The target was the anaerobic ribonucleoside-triphosphate reductase-activating protein from a bacterium of the Terrabacteria group, possibly just one domain of it.

Target sequence: MKVRLAGIVNESVNDGPGLRIVLFFQGCDHHCPGCHNPQTWSFSGGAEYEIDSLLDHLCDHPLIRGITLSGGDPFYQPEAAARIAANFHERGKDVWAYTGFVWNDLRNSSGSAWQELLENIDVLVDGPFLQEQRDLKIPFRGSANQRIIRVPESLQQNQIVLWNPRPQ

The site lay in loops, where the target's hydrophobic Val13, Leu19, Pro62 and Leu63 sat among Gly18, the polar Asn14 and His61, and the charged Glu11 and Arg65. A 67-residue minibinder faced it with its second and third helices.

Starting design: SRDRRIVESLLRRARENGPNASEAAFRLLERAIEKAIAAGLSLAQLLDIIRDFFEAFDIPYDGLFPQ

The two are predicted to dock like this:
């Protein structure tokens, strides 16, 4: 199975909590005005990776808290994203994802690949970037319309359960 | 600043009390904190990264982190 990526960052601190690996997926049809990564819109850009080889080369350091699926949008490659997410759960690491789709559209989809991806995400930042709602003070999201969703709890309760910063 | 002193004190404790952590691991922690400061992350976010290091290397920290 293959995945198309725009980039890999091994030591990110601003794409989710803690020190993280970030995969920037290639391909996005949202085309948000003011997008920071318009080079990720093309579905033919970036580079193609064999997933098992990619996973063997990703860092497995104890200080790495987890992986963030970002870039364009991982929900345009949901089978690949789900396999990567499942592998990090097997490592005992958490999975964060960014998407321009909204929860209700993902949740109400009949597509099995989207549901499998959701089931392997711990926290989802949903919603398109809205430049007019840009908010520099809210961690891990770009605009106020976006939500930070605890996915397992939200699936179990059949309603959105928001993520809060680590309890003090 | 007060925030800088808090972070520096915790980093010093991480170095002194992490017998299971290598010098390379502590260097990674320092680099992560430098990146987080440069990115403008809050004190709470910086402390969250340091707390992960304490947990990863079994460094006792009950009551060390401000709240």
């Amino acid at each position: 199975m293959k995945v198309r990526l725009a980039g890999i960052v091994n030591e990110s601190v601003n794409d989710g909590p803690g020190l993280r690996i970030v995969l920037f997926f290639q391909g996005c049809d949202h085309h948000c005005p003011g997008c920071h990564n318009p080079q990720t819109w093309s579905f033919s850009g970036g580079a193609e990776y064999e997933i098992d080889s990619l996973l063997d080369h990703l860092c497995d350091h104890p200080l790495i808290r987890g992986i963030t699926l970002s870039g364009g949008d991982p929900f345009y490659q949901p089978e690949a994203a789900a396999r990567i997410a499942a592998n990090f759960h097997e490592r005992g690491k958490d999975v964060w994802a960014y998407t321009g789709f909204v929860w209700n559209d993902l949740r109400n989809s009949s597509g099995s690949a989207w549901q499998e991806l959701l089931e392997n995400i711990d926290v989802l930042v949903d919603g398109p970037f809205l430049q007019e709602q840009r908010d520099l003070k809210i961690p891990f999201r770009g605009s106020a319309n976006q939500r930070i969703i605890r996915v397992p709890e939200s699936l179990q309760q059949n309603q959105i359960v928001l993520w809060n910063p680590r309890p003090q | 600043s007060r925030d800088r002193r808090i972070v520096e004190s915790l980093l010093r404790r991480a170095r002194e009390n992490g017998p299971n952590a290598s010098e390379a691991a502590f260097r990674l922690l320092e680099r992560a904190i430098e990146k987080a400061i440069a990115a403008g992350l809050s004190l709470a976010q910086l402390l969250d990264i340091i707390r992960d290091f304490f947990e990863a290397f079994d460094i006792p920290y009950d009551g060390l982190f401000p709240q």

All structures and binding outcomes here came from computation, and none was measured. Each round was compared with the working design, meaning the best one up to that point.

## Round 1: Leu29Val

The binder's Leu29, in helix 2, grazed the target's Leu63. With valine there, the design was expected to be a weaker binder and was set aside. Val29 packed against Leu63, but neighbouring Leu28 lost its packing on the target's Glu11 and Leu19. The shorter, branched side chain may have shifted how the helix sat.

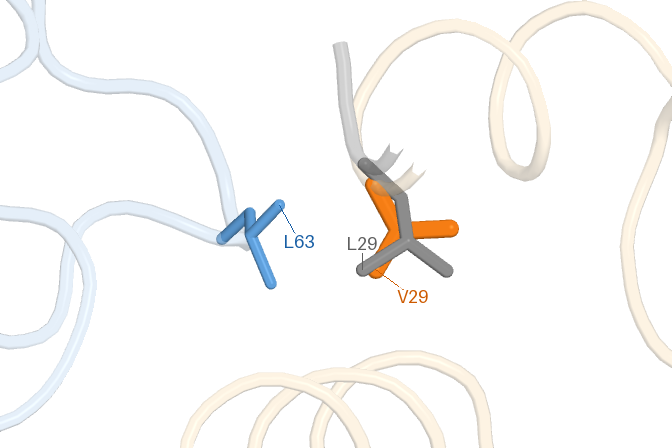
Leu29Val beside the target's Leu63, with the old side chain in gray, the new one in orange and target residues in blue. Throughout, dashed lines are the polar contacts of just the one model drawn; the text goes by what most predictions agree on, which may be fewer bonds.

## Round 2: Ala39Gly and Ile49Asp

Ala39, in helix 2, brushed the target's Asn14, while Ile49, in helix 3, rested on its Val13 and Gly18. The pair was expected to make a much weaker binder and was dropped. No reliable bound arrangement emerged. Burying a charge against a nonpolar patch was a likely cost, though glycine could also have loosened helix 2.

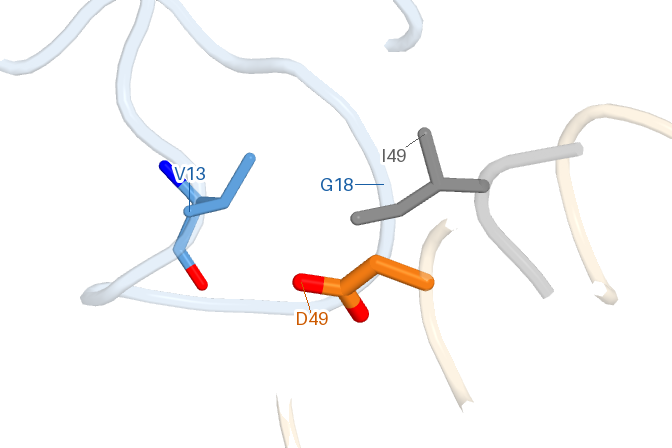
Ile49Asp with the target's Val13 and Gly18.

## Round 3: Arg13Ala and Leu46Gln

Neither Arg13 in the binder's helix 1 nor Leu46 in helix 3 had a lasting contact with the target. This variant was expected to be a stronger binder, and it became the working design. The new residues made no steady contact either, so the interface did not explain the gain, and neither mutation could be credited alone.

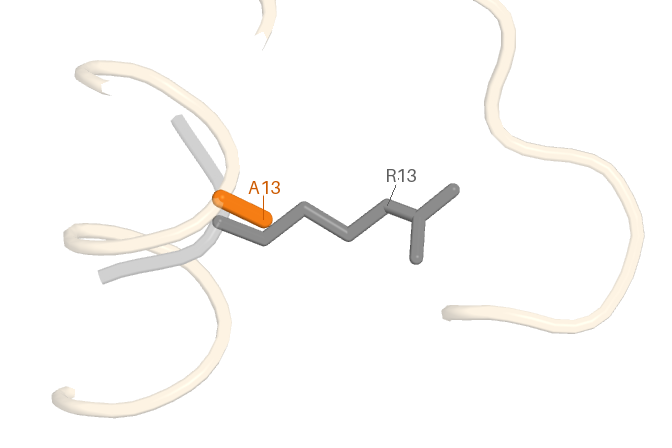
Arg13Ala, with no target residue near enough to draw.

## Round 4: Ala39Asn

Ala39 lay just within reach of the target's Asn14. Expected binding was about the same with asparagine, so alanine stayed. Asn39 packed against Asn14, but this extra contact at the edge of the site apparently added little.

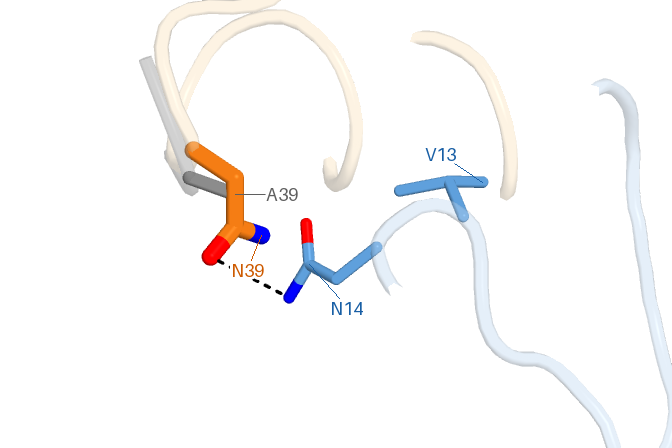
Ala39Asn with the target's Val13 and Asn14.

## Round 5: Leu29Gln and Lys35Asp

In the working design, Leu29 packed on the target's Leu63. Lys35, also in helix 2, held the target's Glu11 through both a salt bridge and a backbone hydrogen bond. A much weaker binder was expected from these mutations, and they were discarded. The variant could not be placed on the target with confidence. Aspartate would have faced Glu11 with a like charge, and glutamine would have put a polar group against leucine; either could have contributed.

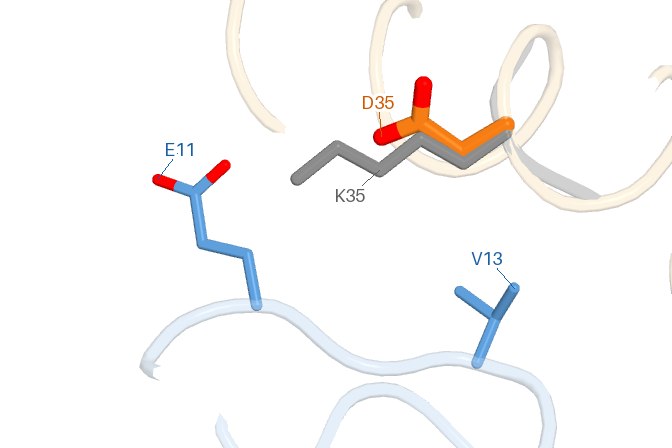
Lys35Asp, overlaid on the earlier design's pose, with the target's Glu11 and Val13.

## Round 6: Leu29Val and Asp52Trp

Leu29 leaned on the target's Leu63, and Asp52, in helix 3, formed a salt bridge with its Arg65. The result was expected to be a far weaker binder and was not kept. Val29 only skimmed Leu63. Trp52 packed on Leu63 and Arg65 and hydrogen-bonded to the Leu63 backbone, but offered no negative charge. Valine had already been unfavourable alone, and losing the charge pair probably added to the cost.

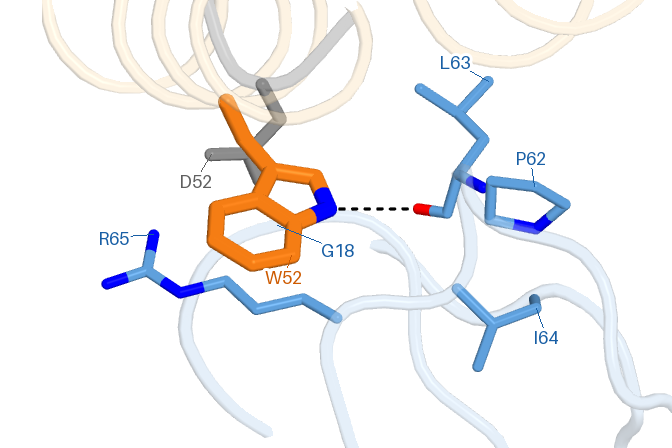
Asp52Trp with the target's Gly18, Pro62, Leu63, Ile64 and Arg65.

## Round 7: Lys35Gly and Gln67Glu

Lys35 had its double hold on the target's Glu11, and the binder's last residue, Gln67, lightly touched the target's Gln168. The mutations were expected to yield a weaker binder, leaving the working design as it was. Gly35 merely brushed the target's Val13, and Glu67 had no steady partner. Losing both links to Glu11 seemed the likelier cause, though it was not tested separately.

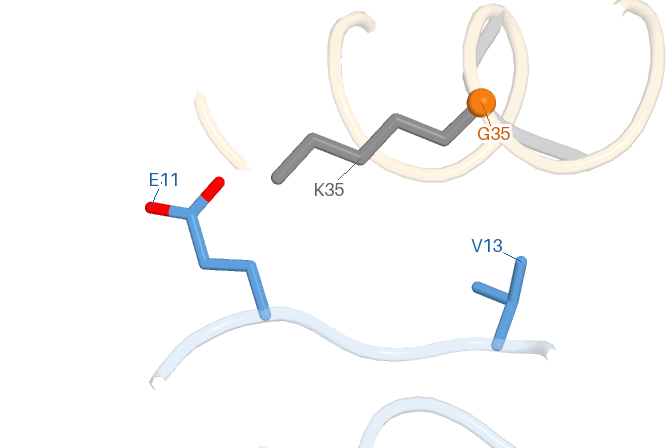
Lys35Gly with the target's Glu11 and Val13.

## Round 8: Ala25Ser

Ala25, in helix 2, made glancing contact with the target's His61 and Leu63. With serine, the design was expected to be a stronger binder, and the mutation was carried forward. Ser25 hydrogen-bonded to His61, and the binder's Phe57 now packed on the same histidine. A small hydroxyl group seemed to give the ring a polar partner without crowding it.

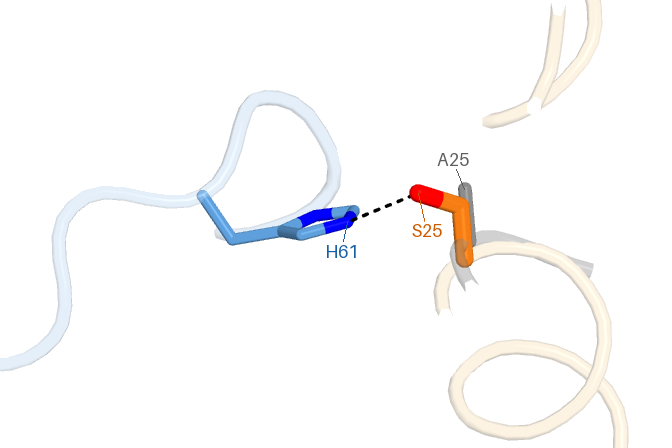
Ala25Ser with the target's His61.

## Round 9: Lys35Arg and Ala56Lys

Lys35 bound both the side chain and the backbone of the target's Glu11, while Ala56, in helix 3, sat against its Pro62. This combination was expected to be a weaker binder and was rejected. Arg35 kept the salt bridge but not the backbone hydrogen bond. Lys56 still packed on Pro62, and the binder's Ala36 gained packing on the target's Val13. Positive charge alone may not have replaced lysine's fit at position 35, although the bulk of Lys56 could also have mattered.

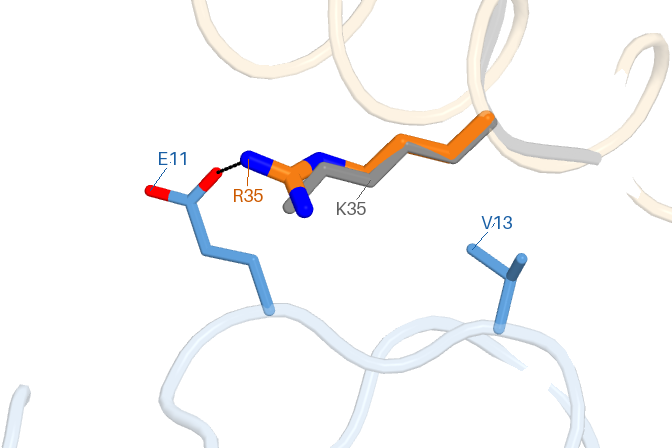
Lys35Arg with the target's Glu11 and Val13.

## Round 10: Ala44Leu and Gln45Ser

In helix 3, Ala44 grazed the target's Gln168, and Gln45 its Pro139 and Phe140. The variant was expected to bind about as well as the working design and was not adopted. Neither new residue held a contact. The binder's Asp48 lost a salt bridge to the target's Arg166, while the binder's Arg51 no longer sat near that like charge. These effects may have cancelled, or this fringe may have mattered little.

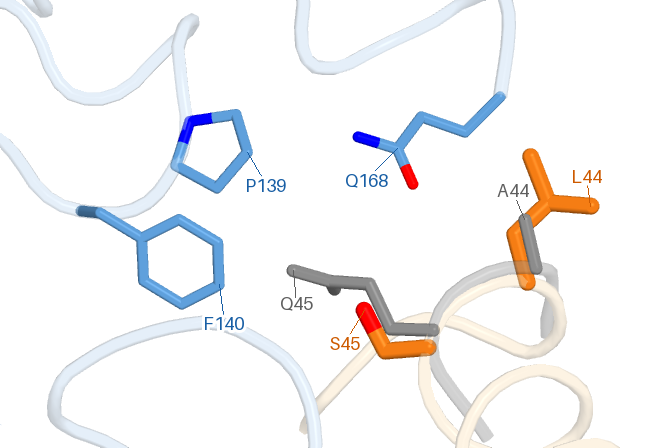
Ala44Leu and Gln45Ser with the target's Pro139, Phe140 and Gln168.

## Round 11: Ala39Asn

Ala39, still only brushing the target's Asn14, was mutated again, now with Ser25 present. The design was expected to be neither a stronger nor a weaker binder, and alanine remained. This time Asn39 hydrogen-bonded to Asn14 as well as packing on it. An exposed hydrogen bond competes with water, which might explain the lack of benefit.

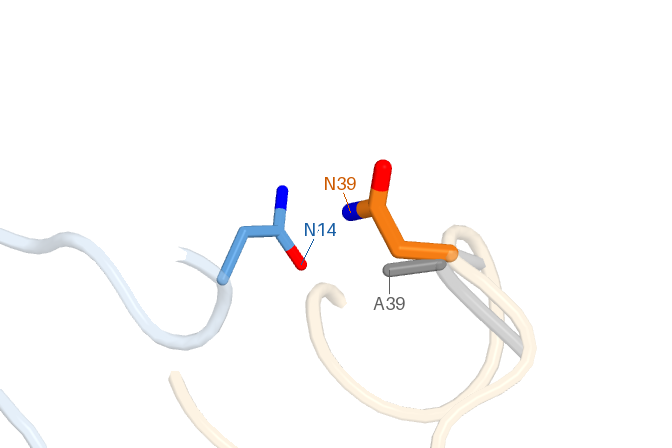
Ala39Asn with the target's Asn14.

## Round 12: Ala36Gly and Asp52Glu

Ala36, in helix 2, lightly touched the target's Val13, and Asp52 paired with its Arg65. Together the mutations were expected to produce a much weaker binder, so neither was retained. Gly36 still skimmed Val13, Glu52 kept the salt bridge, and Ala39 gained packing on the target's Asn14. However, the binder's Asp48 lost its own bridge to Arg65. The longer acid may have disturbed the arrangement around that arginine, or glycine may have destabilised helix 2.

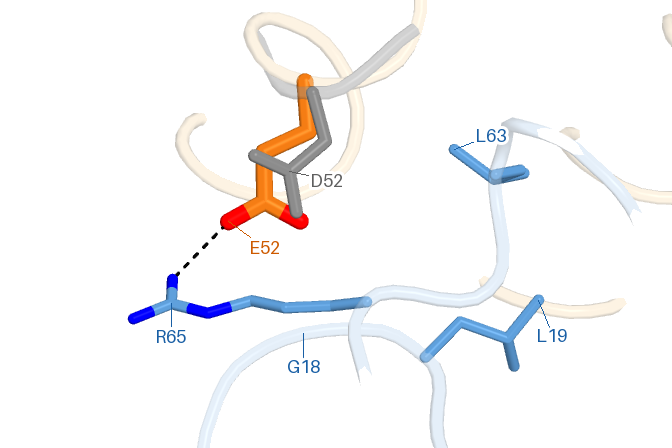
Asp52Glu with the target's Gly18, Leu19, Leu63 and Arg65.

## Round 13: Arg51Trp and Asp52Val

Arg51, in helix 3, lay near the like-charged Arg166 of the target, and Asp52 bridged to the target's Arg65. The expectation was a far weaker binder, and the working design stood. Trp51 found no steady contact, and Val52 packed on the target's Leu63. Both acidic links to Arg65, from positions 48 and 52, disappeared, as did the packing of Ile49 on the target's Val13 and of Ala56 on its Pro62. Helix 3 had probably lost its seating, outweighing any relief from charge repulsion.

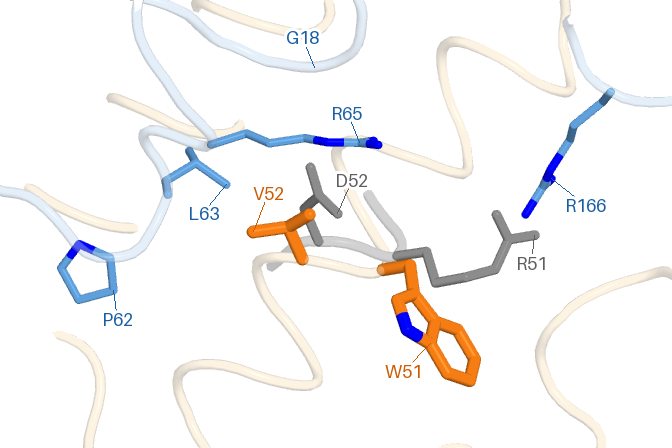
Arg51Trp and Asp52Val with the target's Gly18, Pro62, Leu63, Arg65 and Arg166.

## Round 14: Ile49Lys and Phe57Val

In helix 3, Ile49 covered the target's Val13 and Gly18, and Phe57 lay against its His61. This variant was expected to be a much weaker binder and went no further. Its position on the target was uncertain. As in round 2, a charge at position 49 probably suited the nonpolar patch poorly, though removing the aromatic ring beside His61 could have shared the blame.

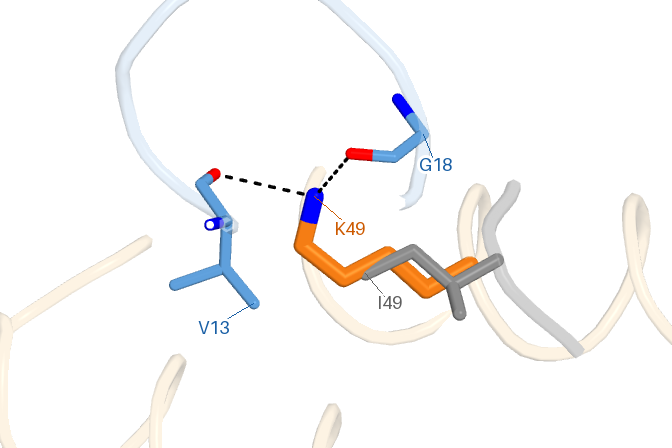
Ile49Lys with the target's Val13 and Gly18.

## Round 15: Ala21Val and Ala39Asn

Ala21, in the loop before helix 2, had no steady target contact, and Ala39 just reached the target's Asn14. The pair was expected to give a stronger binder, and both mutations entered the working design. Asn39 again packed on and hydrogen-bonded to Asn14, while Val21 made no lasting contact. Since Ala39Asn alone had changed little, the gain seemed to need Val21, by itself or in combination, for reasons the contacts did not reveal.

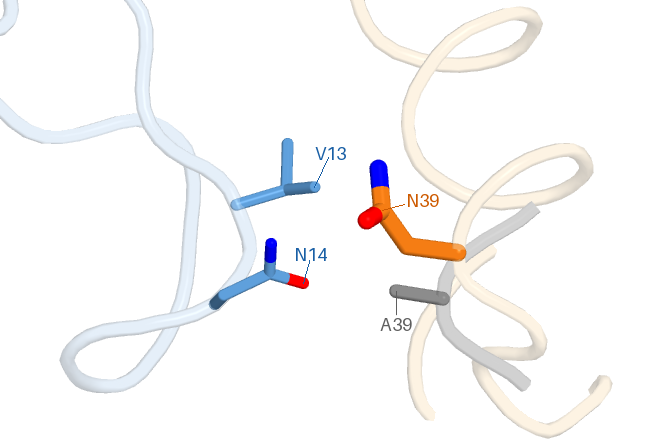
Ala39Asn with the target's Val13 and Asn14.

## Round 16: Ser22Ala and Ile59Leu

The binder's Ser22 and Ile59 were loop residues without steady target contacts. Expected binding hardly moved, and the mutations were not taken up. Ala22 and Leu59 also stayed off the interface, which probably explained the tolerance.

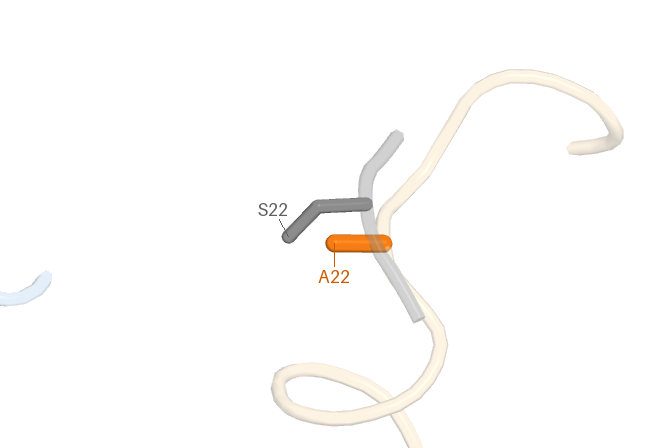
Ser22Ala, with no target residue close enough to show.

## Round 17: Tyr61Ser

The binder's Tyr61, in the loop after helix 3, had no regular partner on the target. Serine was expected to make an equally strong binder, and tyrosine was kept. Ser61 gained no contact, suggesting that this position contributed little to the interface.

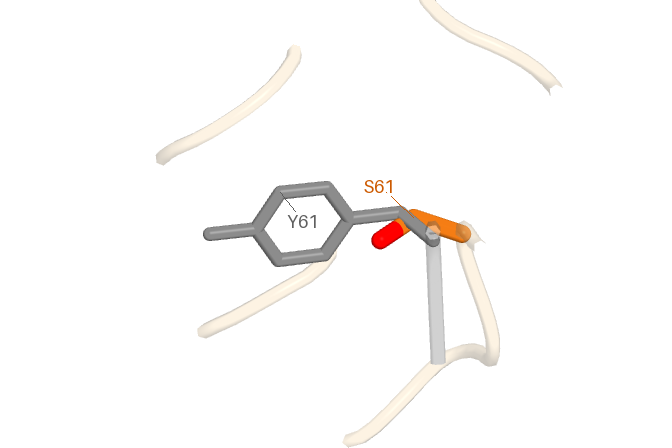
Tyr61Ser, with no target residue within drawing range.

## Round 18: Asn17Gln and Ser22Ala

Neither Asn17 in helix 1 nor Ser22 in the following loop engaged the target steadily. No clear change in binding was expected, so the working design was retained. Gln17 and Ala22 likewise made no lasting contacts, consistent with mild substitutions outside the interface.

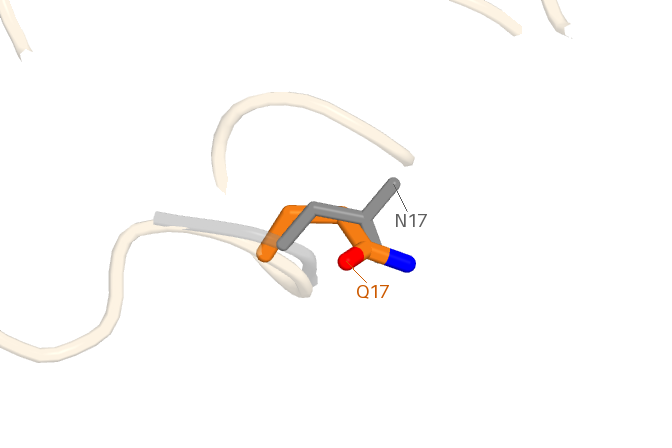
Asn17Gln, with no target residue nearby to draw.

## The final design

The best design came from round 15 and carried Arg13Ala, Ala21Val, Ala25Ser, Ala39Asn and Leu46Gln. It was expected to be a much stronger binder than the starting design, and its interface was predicted with confidence.

Final sequence: SRDRRIVESLLRAARENGPNVSEASFRLLERAIEKAIANGLSLAQQLDIIRDFFEAFDIPYDGLFPQ

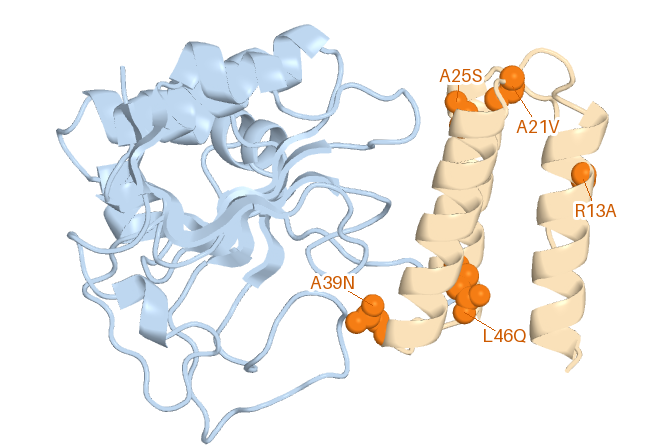
The final complex, with the target in pale blue, the binder in pale orange and side chains that differ from the start as orange spheres.

## What the target wanted

The predictions favoured a hydrophobic centre. The binder's Leu28, Leu29, Ala32 and Phe53 covered the target's Leu19 and Leu63, Leu41 and Ile49 covered its Val13, and Ala56 and Phe57 met its Pro62. Several of these positions were never varied, so their importance was inferred from contacts alone.

Around that centre, the predictions favoured closely matched polar partners: Lys35, supported by Arg31, for the target's Glu11; Asp52 for its Arg65; and Ser25, with aromatic Phe57 alongside, for its His61. Ala25Ser was the only mutation to improve predicted binding on its own. Asn39 suited the target's Asn14 but brought no clear gain alone.

The changes to avoid were a shorter or polar residue at binder position 29, a charge at 49, and replacement of Lys35 or Asp52, even with the same charge. Most of these were tested only alongside another mutation, so their individual costs remained uncertain. Extra contacts did not reliably improve predicted binding, and the favoured designs all preserved the hydrophobic centre and the charge pairs with the target's Glu11 and Arg65.